The binder covered a largely hydrophobic stretch of β-strands, and the loops at its edges, on an ester cyclase from Sphingobacteriaceae (the sequence may be just one domain). All structures and effects on binding here are a structure prediction model's estimates, presumably sensible but never measured.

Target: MPDLQFKIDFIVASENQVASRLIFHCTPKAEFKGIPVNGRKVLFAEHVFYKLLDDKISEVSLLIDTDAIRAQISQ

Starting binder, a nanobody: QVQLVESGGGLVQAGGSLRLACIASGRFFVIYAVAWFRQAPGKEREFVAAISISGGSTYYGESVKGRFTISRDNAKNTVYLQMNRLKPEDTAVYFCAAVPRDLPGPAHPNNYGFWGQGTQVTVSS

Here is the predicted structure of the unmutated complex.
């Protein structure tokens, strides 16, 4: 995606876990996560949770706000 | 938030080697992908190298492939750029940059949210 823009909304942490909220503003191609975006520019959040063990990432959990994408393309 | 400080810059003769370090302060360095960019006077900022969050993927600009090696040491919160067979055209200010996500296009400077102040590398002929 040559026009990809994103920002870090926030990062929070505990002793062995990190969570980030990233905001993307980009133009996915025809379909994104089962949603027919068809080249429309969309704004959505991505949440990533990391678990750490011995200063290494041991688990990653990712969620993308697809409801926000659907709402934008139905306008 | 992560703060980045570059070190290891200096004056070196052509054909020589230099090792830059990008030292991160603050928590959570382990979730950051890191890149090096450089800028010579009067030129646009140029992509040099990038390393993924896990360290499993590395990327290089065409002008430095085979001569430079990027690596990371998460225990020291540090990313290194080993620069070998240096040429006068490698003279520039070198910046490290970070983002808490692996990127499909690591060469785009606009994709990085945190930047160091830069360190000068000067290669004499």
């Amino acid at each position: 995606m040559p026009d990809l823009q994103f920002k870090i909304d926030f990062i929070v942490a505990s002793e062995n876990q990190v969570a980030s909220r990233l905001i993307f503003h980009c133009t996915p191609k025809a379909e994104f996560k089962g949603i027919p975006v068809n080249g429309r520019k969309v704004l959505f959040a991505e949440h990533v949770f990391y678990k750490l063990l011995d200063d290494k990432i041991s688990e990653v959990s990712l969620l993308i706000d697809t409801d926000a994408i659907r709402a934008q393309i139905s306008q | 938030q992560v703060q980045l400080v570059e070190s290891g810059g200096g004056l070196v003769q052509a054909g020589g080697s230099l090792r830059l370090a990008c030292i991160a302060s603050g928590r959570f360095f382990v979730i950051y992908a890191v890149a090096w960019f450089r800028q010579a006077p009067g030129k646009e900022r140029e992509f040099v190298a990038a390393i993924s969050i896990s360290g499993g993927s590395t990327y290089y600009g065409e002008s430095v492939k085979g001569r430079f090696t990027i690596s990371r040491d998460n225990a020291k919160n540090t990313v290194y750029l080993q620069m070998n067979r240096l040429k006068p055209e490698d003279t520039a200010v070198y910046f490290c940059a970070a983002v808490p996500r692996d990127l499909p296009g690591p060469a785009h400077p606009n994709n990085y949210g945190f930047w160091g102040q830069g360190t000068q590398v000067t290669v004499s002929s």

Numbering runs sequentially along each chain. At the start, CDR1 residues F28, V30 and I31 lay across target I11, A13, V18, Y50 and L52, and R27 hydrogen-bonded to the target's S14 backbone. In CDR3, V99, P100 and F114 covered target F6, I8 and I11, while R101 reached target L22 and F24 and formed a salt bridge with E46.

## Round 1

F29L/P100I/R101L was predicted to be harmful. The new binder could not be placed reliably. F29 had made no lasting contact, but P100 had sat against target I8 and I11, and leucine could not reproduce R101's salt bridge to target E46.

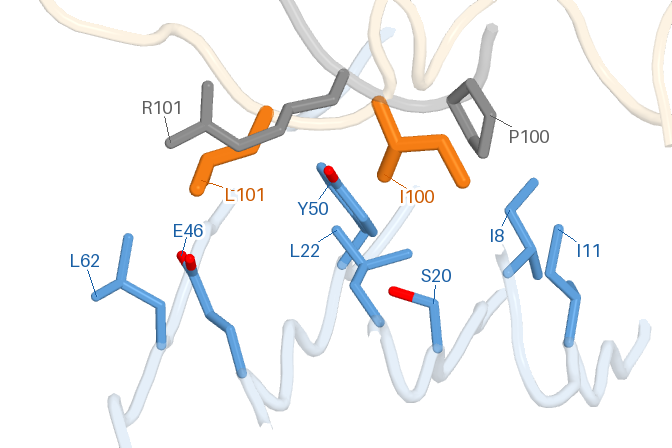
P100I and R101L near target I8, I11, L22 and E46, with old side chains gray, new ones orange and target residues blue. Here and below, any dashes link polar atoms that lie close in one sampled model; the description keeps to bonds found in a majority of the models.

## Round 2

With Y32L/R101L/N111L, predicted affinity fell. Y32 had only grazed target I11, and N111 target L4 and F6, so R101 was again the main contact replaced. With no dependable pose, its role remained a suspicion.

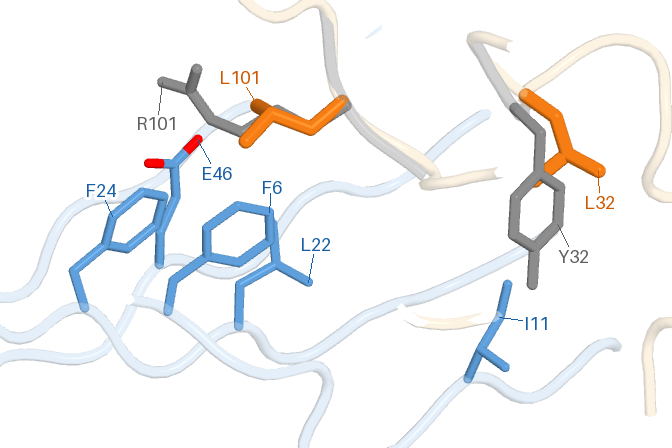
R101L and Y32L beside target F6, I11, L22, F24 and E46.

## Round 3

I31V/G113K had a positive predicted effect and became the working design. The smaller valine kept target V18 and Y50 and added I57. Where glycine had offered nothing, K113 lay against target I8, presumably using its aliphatic stem. In CDR2, I53 picked up target Y50, while R101 let go of target F24. Either substitution could have supplied the gain.

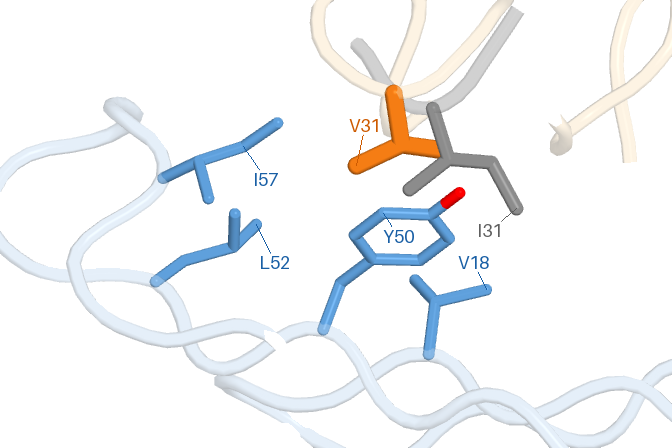
I31V among target V18, Y50, L52 and I57.

## Round 4

R27Y/Y32V/R101Y was predicted to be strongly deleterious, and no convincing complex emerged. R27 had been hydrogen-bonding to the target's E15 backbone, R101 had paired with target E46, and Y32 was marginal. Losing both arginines may have hurt on a surface flanked by acidic residues.

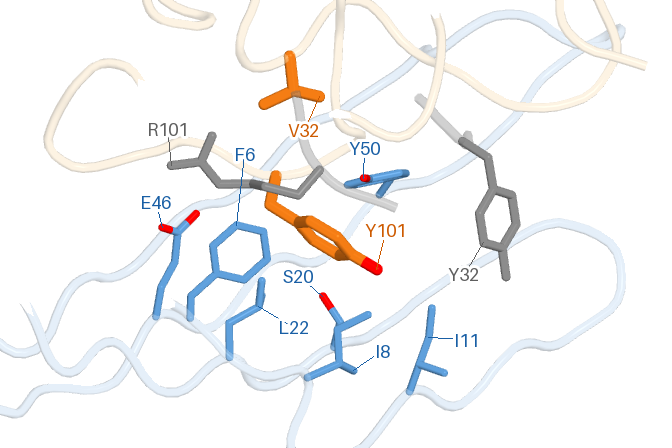
R101Y and Y32V with target F6, I11, L22, E46 and Y50.

## Round 5

Predicted affinity dropped sharply with F28Y/R101G. F28 had nestled among target A13, V18 and L52, where an added hydroxyl might not fit, and glycine removed the side chain that touched target F6, L22 and E46. The pose was too uncertain to separate these explanations.

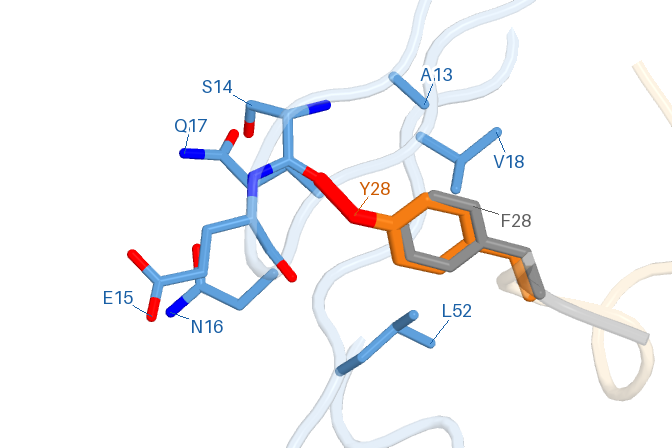
F28Y near target A13, E15, V18 and L52.

## Round 6

The predicted effect of V30F/A107F/N111K was very negative, leaving the binding mode unresolved. V30 had skimmed target L52, D55 and I57, perhaps with too little room for a ring. A107 had no stable partner, whereas N111 had by now been hydrogen-bonding to the target's F6 backbone, a bond the longer lysine might not keep.

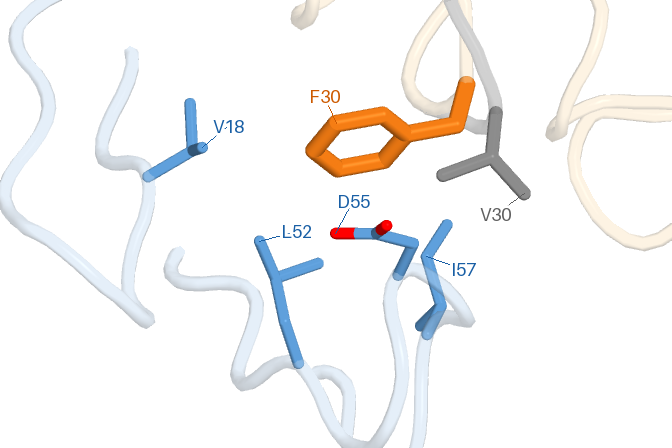
V30F facing target V18, L52, D55 and I57.

## Round 7

P100I/P106Y/K113V lowered predicted affinity. P100 had touched target I8 and I11 and made a backbone hydrogen bond to target Y50, K113 had rested on target I8, and P106 had been free. Replacing two prolines could have loosened CDR3, but there was no trustworthy pose to check.

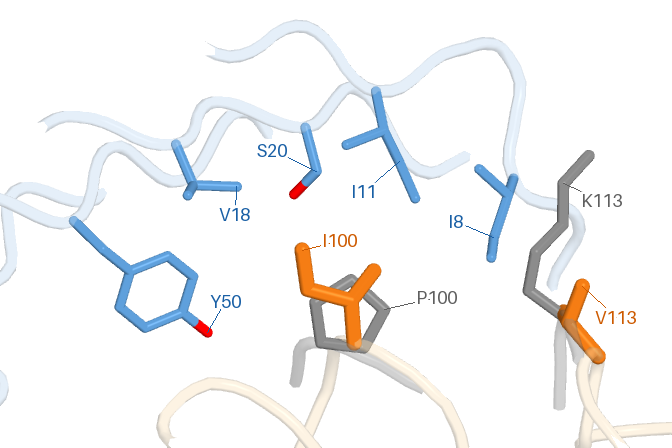
P100I and K113V by target I8, I11 and Y50.

## Round 8

R27Q/D102N/P104L was predicted to be deleterious. It changed the residue bonded to the target's E15 backbone and the proline resting on target L4, while D102 had no regular partner. The model did not settle on a complex, so the cause stayed unclear.

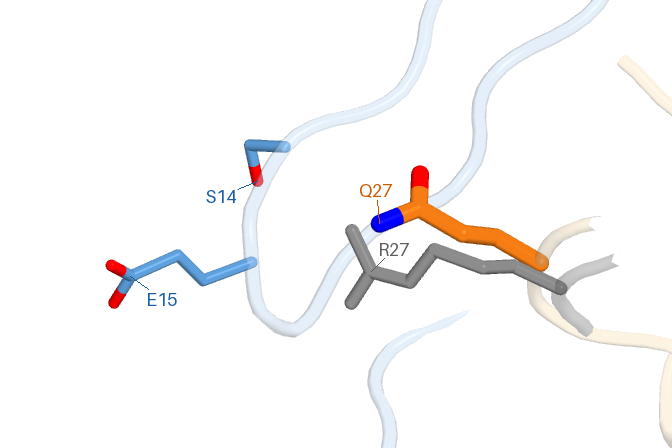
R27Q next to target S14 and E15.

## Round 9

Predicted affinity rose with F28H/R101N/L103V, which was carried forward. H28 kept the phenylalanine's contacts with target V18 and L52, traded A13 for E15, and hydrogen-bonded to the target's S14 and E15 backbone. A small ring with polar nitrogens plausibly suits this boundary between hydrophobic strand and exposed loop.

N101 retained only target L22, so the salt bridge was dispensable, at least in this combination. V103 stayed on target F6, and binder Q1, E44 and H108 gained target I11, M1 and L4, respectively, although P100 lost target I8.

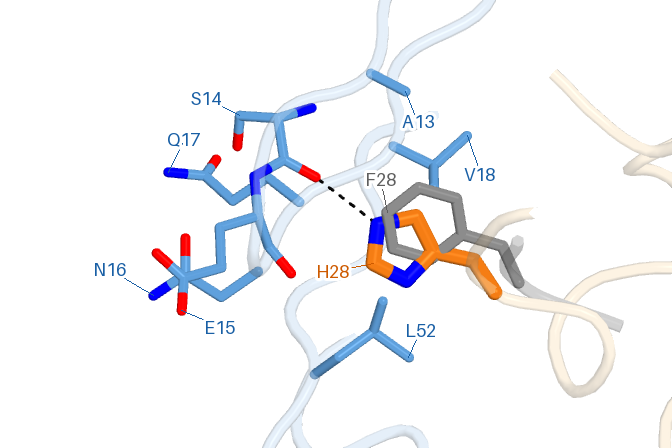
F28H amid target S14, E15, V18 and L52.

## Round 10

V30H/H108W was predicted to be very harmful, and the binder's position became uncertain. V30 had touched target I57, and H108 target M1 and L4. Both side chains grew, and as in round 6, crowding by a ring at position 30 was one possibility.

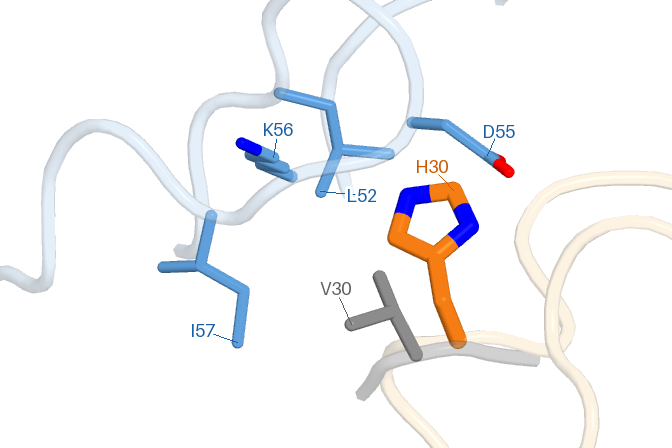
V30H near target L52, D55 and I57.

## Round 11

H28F/V31I/H108D, which restored two starting residues, had a strongly negative predicted effect. The pose shifted. F28 returned to target I11, A13 and V18 without the histidine's hydrogen bonds, I31 exchanged target I57 for I11, and D108 lost target M1 and L4. This fitted a preference for H28 and V31, though the aspartate could also have been responsible.

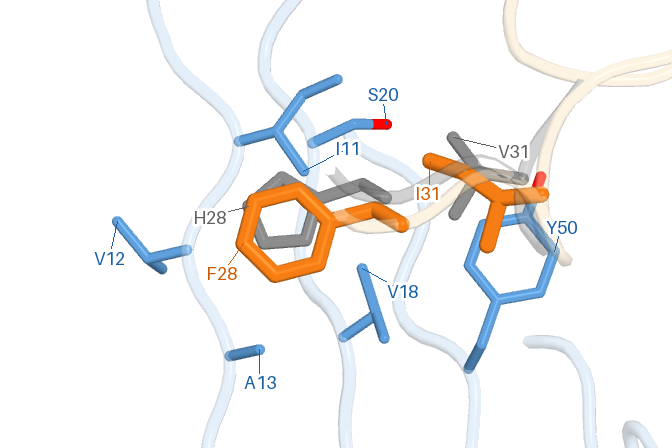
H28F and V31I with target I11, A13, V18 and Y50, the old binder superimposed on the new pose.

## Round 12

With V103G/N111D, predicted affinity fell steeply and no credible pose remained. Both positions had engaged target F6. Glycine removed the hydrophobic contact with it, and aspartate lacks the amide donor that N111 had probably offered to its backbone.

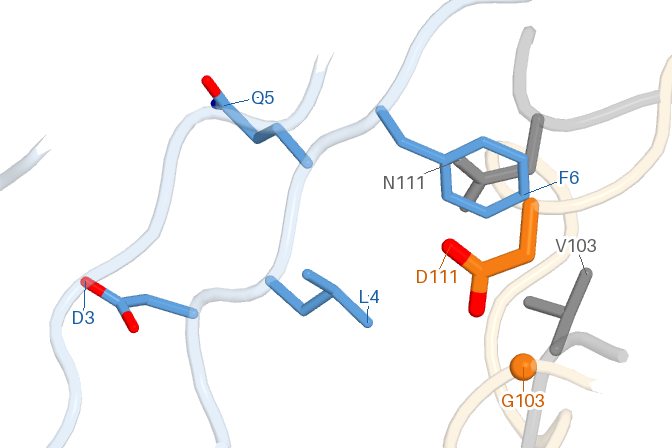
N111D and V103G along target D3, L4, Q5 and F6.

## Round 13

A107N/K113F was predicted to be highly deleterious. N107 lost alanine's faint touch on target P2. The lysine had been lying on target I11, whereas F113 spread over target F6, K7 and I8. Elsewhere, N101 gained a hydrogen bond to target E46, but V99 lost target I8 and P100 its bond to target Y50. The contacts did not clearly explain so large a drop.

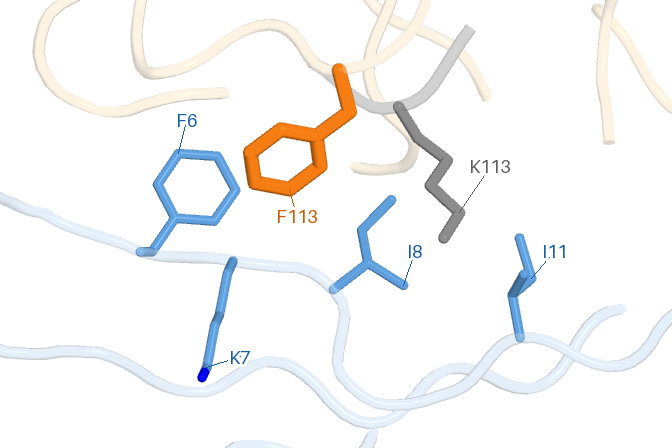
K113F against target F6, K7, I8 and I11.

## Round 14

N101T/V103I/A107S cut predicted affinity severely. T101 touched target L22 as asparagine had, and S107 gave up only a glancing contact with target P2. The clearest change was at 103, where isoleucine left target F6 and merely brushed L4. Binder Q1, E44 and V99 also lost contacts, suggesting a wider change in fit.

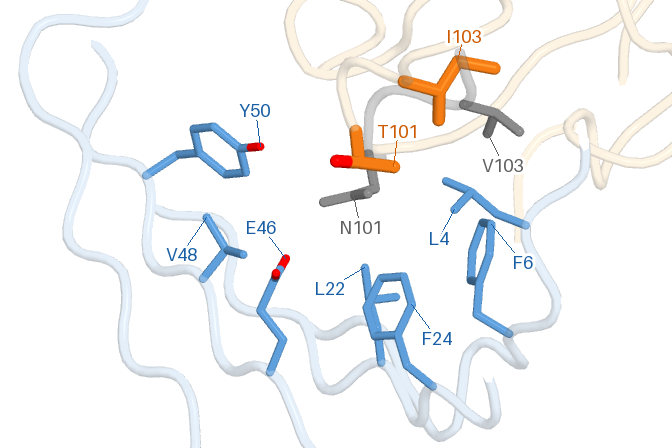
N101T and V103I near target L4, F6, L22 and E46.

## Round 15

The predicted effect of P106Y/A107R/H108G was negative. P106 and A107 had grazed target P2, and H108 had covered target M1 and L4, but none of their replacements found a stable partner. The pose moved, and binder E44 and P109 also left target M1. Weaker hold on the target's N-terminus may have contributed.

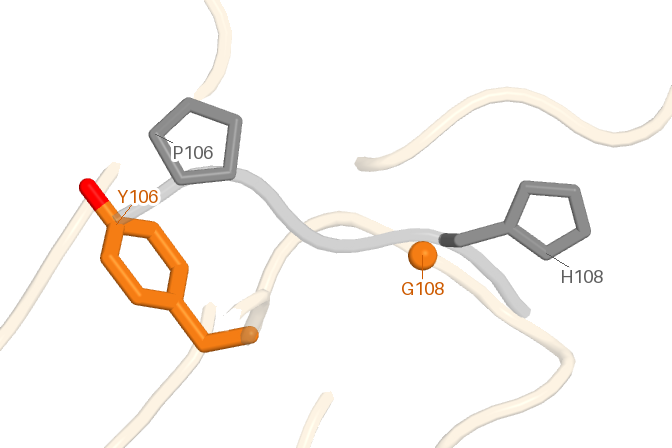
H108G and P106Y, with the old binder overlaid on the new pose and no target residue near enough to draw.

## Round 16

D102Y/A107S/K113N was predicted to be very harmful and gave no reliable placement. D102 and A107 had been only lightly engaged, with target F6 and P2. Shortening K113, which had leaned on target I11, was a plausible cost, as was the bulk of the tyrosine.

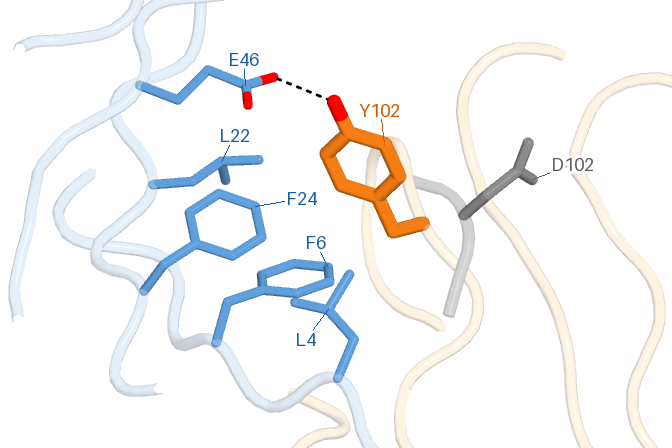
D102Y near target L4, F6, L22 and F24.

## Round 17

P100I/P106A/F114M was predicted to be beneficial and became the working design. I100 gave up the backbone bond to target Y50 but spanned both target I8 and I11, where proline had been reaching only I11. A branched aliphatic side chain should suit those isoleucines. A106 and M114 shed their predecessors' contacts with target P2 and I11.

N101 gained target V48 and a hydrogen bond to target S20, and R27 bonded to the target's A13 backbone, while H28 lost its bond to target E15. P100I had also appeared in rounds 1 and 7, so its value probably depended on its surroundings, unless its companions drove the outcomes.

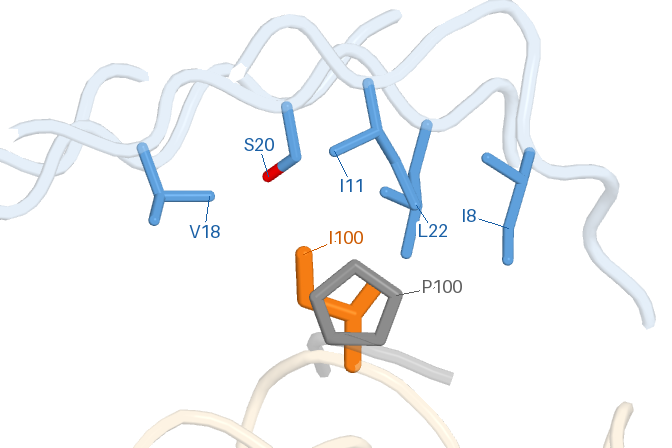
P100I over target I8, I11, V18 and S20.

## Round 18

Predicted affinity declined with V103I/P104L. Isoleucine kept the contact with target F6, but L104 lost the proline's hold on target L4. The rigid proline may have helped shape this part of CDR3.

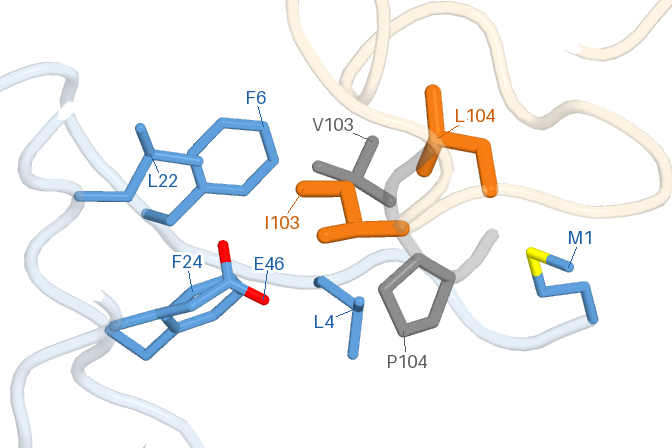
V103I and P104L beside target L4, F6 and F24.

## Round 19

N101D/V103I had a large negative predicted effect. D101 preserved the hydrogen bonds to target S20 and Y50 and added contact with target L22, while I103 touched target F24 as well as F6. However, the new carboxylate sat close to target E46, making repulsion the likeliest explanation. R27 also lost its bond to target A13, and V103I could not be cleared, having only ever appeared in designs that fared worse.

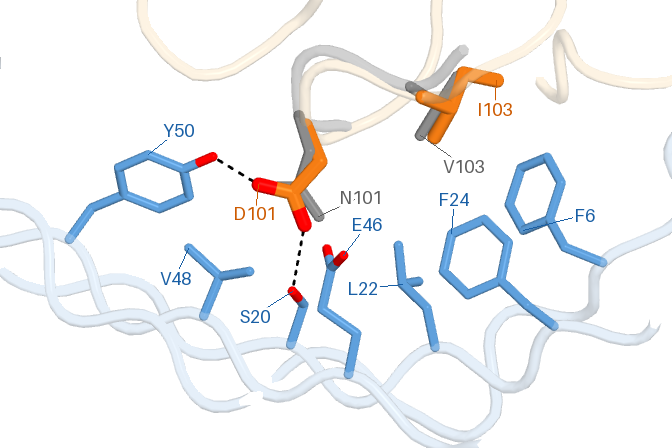
N101D and V103I among target F6, S20, F24, E46 and Y50.

## What the target wants

The best design was that of round 17, carrying F28H/I31V/P100I/R101N/L103V/P106A/G113K/F114M. Its predicted binding was far better than the starting nanobody's, with moderate confidence in the modelled interface.

Final sequence: QVQLVESGGGLVQAGGSLRLACIASGRHFVVYAVAWFRQAPGKEREFVAAISISGGSTYYGESVKGRFTISRDNAKNTVYLQMNRLKPEDTAVYFCAAVINDVPGAAHPNNYKMWGQGTQVTVSS

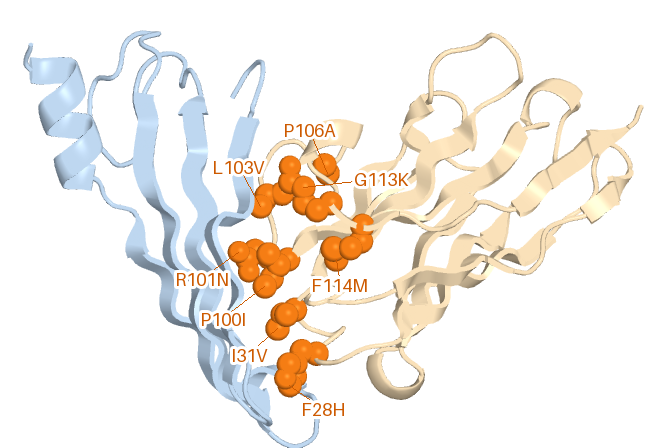
The final complex, with the target pale blue, the binder pale orange and side chains that differ from the start as orange spheres.

Because substitutions always came in groups, each preference is an inference. The predictions favored compact aliphatic side chains over the target's strands: V30, V31 and I53 around target V18, Y50 and I57, I100 on target I8 and I11, and V99 and V103 on target F6. They also favored keeping P104 against target L4 and N111 beside target F6.

Polar groups were favored where they found partners. R27 and H28 bonded to the target's backbone at A13 and S14, the neutral amide of N101 reached target S20 and Y50, and K113 combined a bond to the target's F6 backbone with contact on F6 and I8.

The predictions argued against a negative charge near target E46, rings at binder position 30, glycine or isoleucine at 103, and replacing N111 or K113. Extra hydrophobic bulk was no dependable route to better predicted binding on this surface.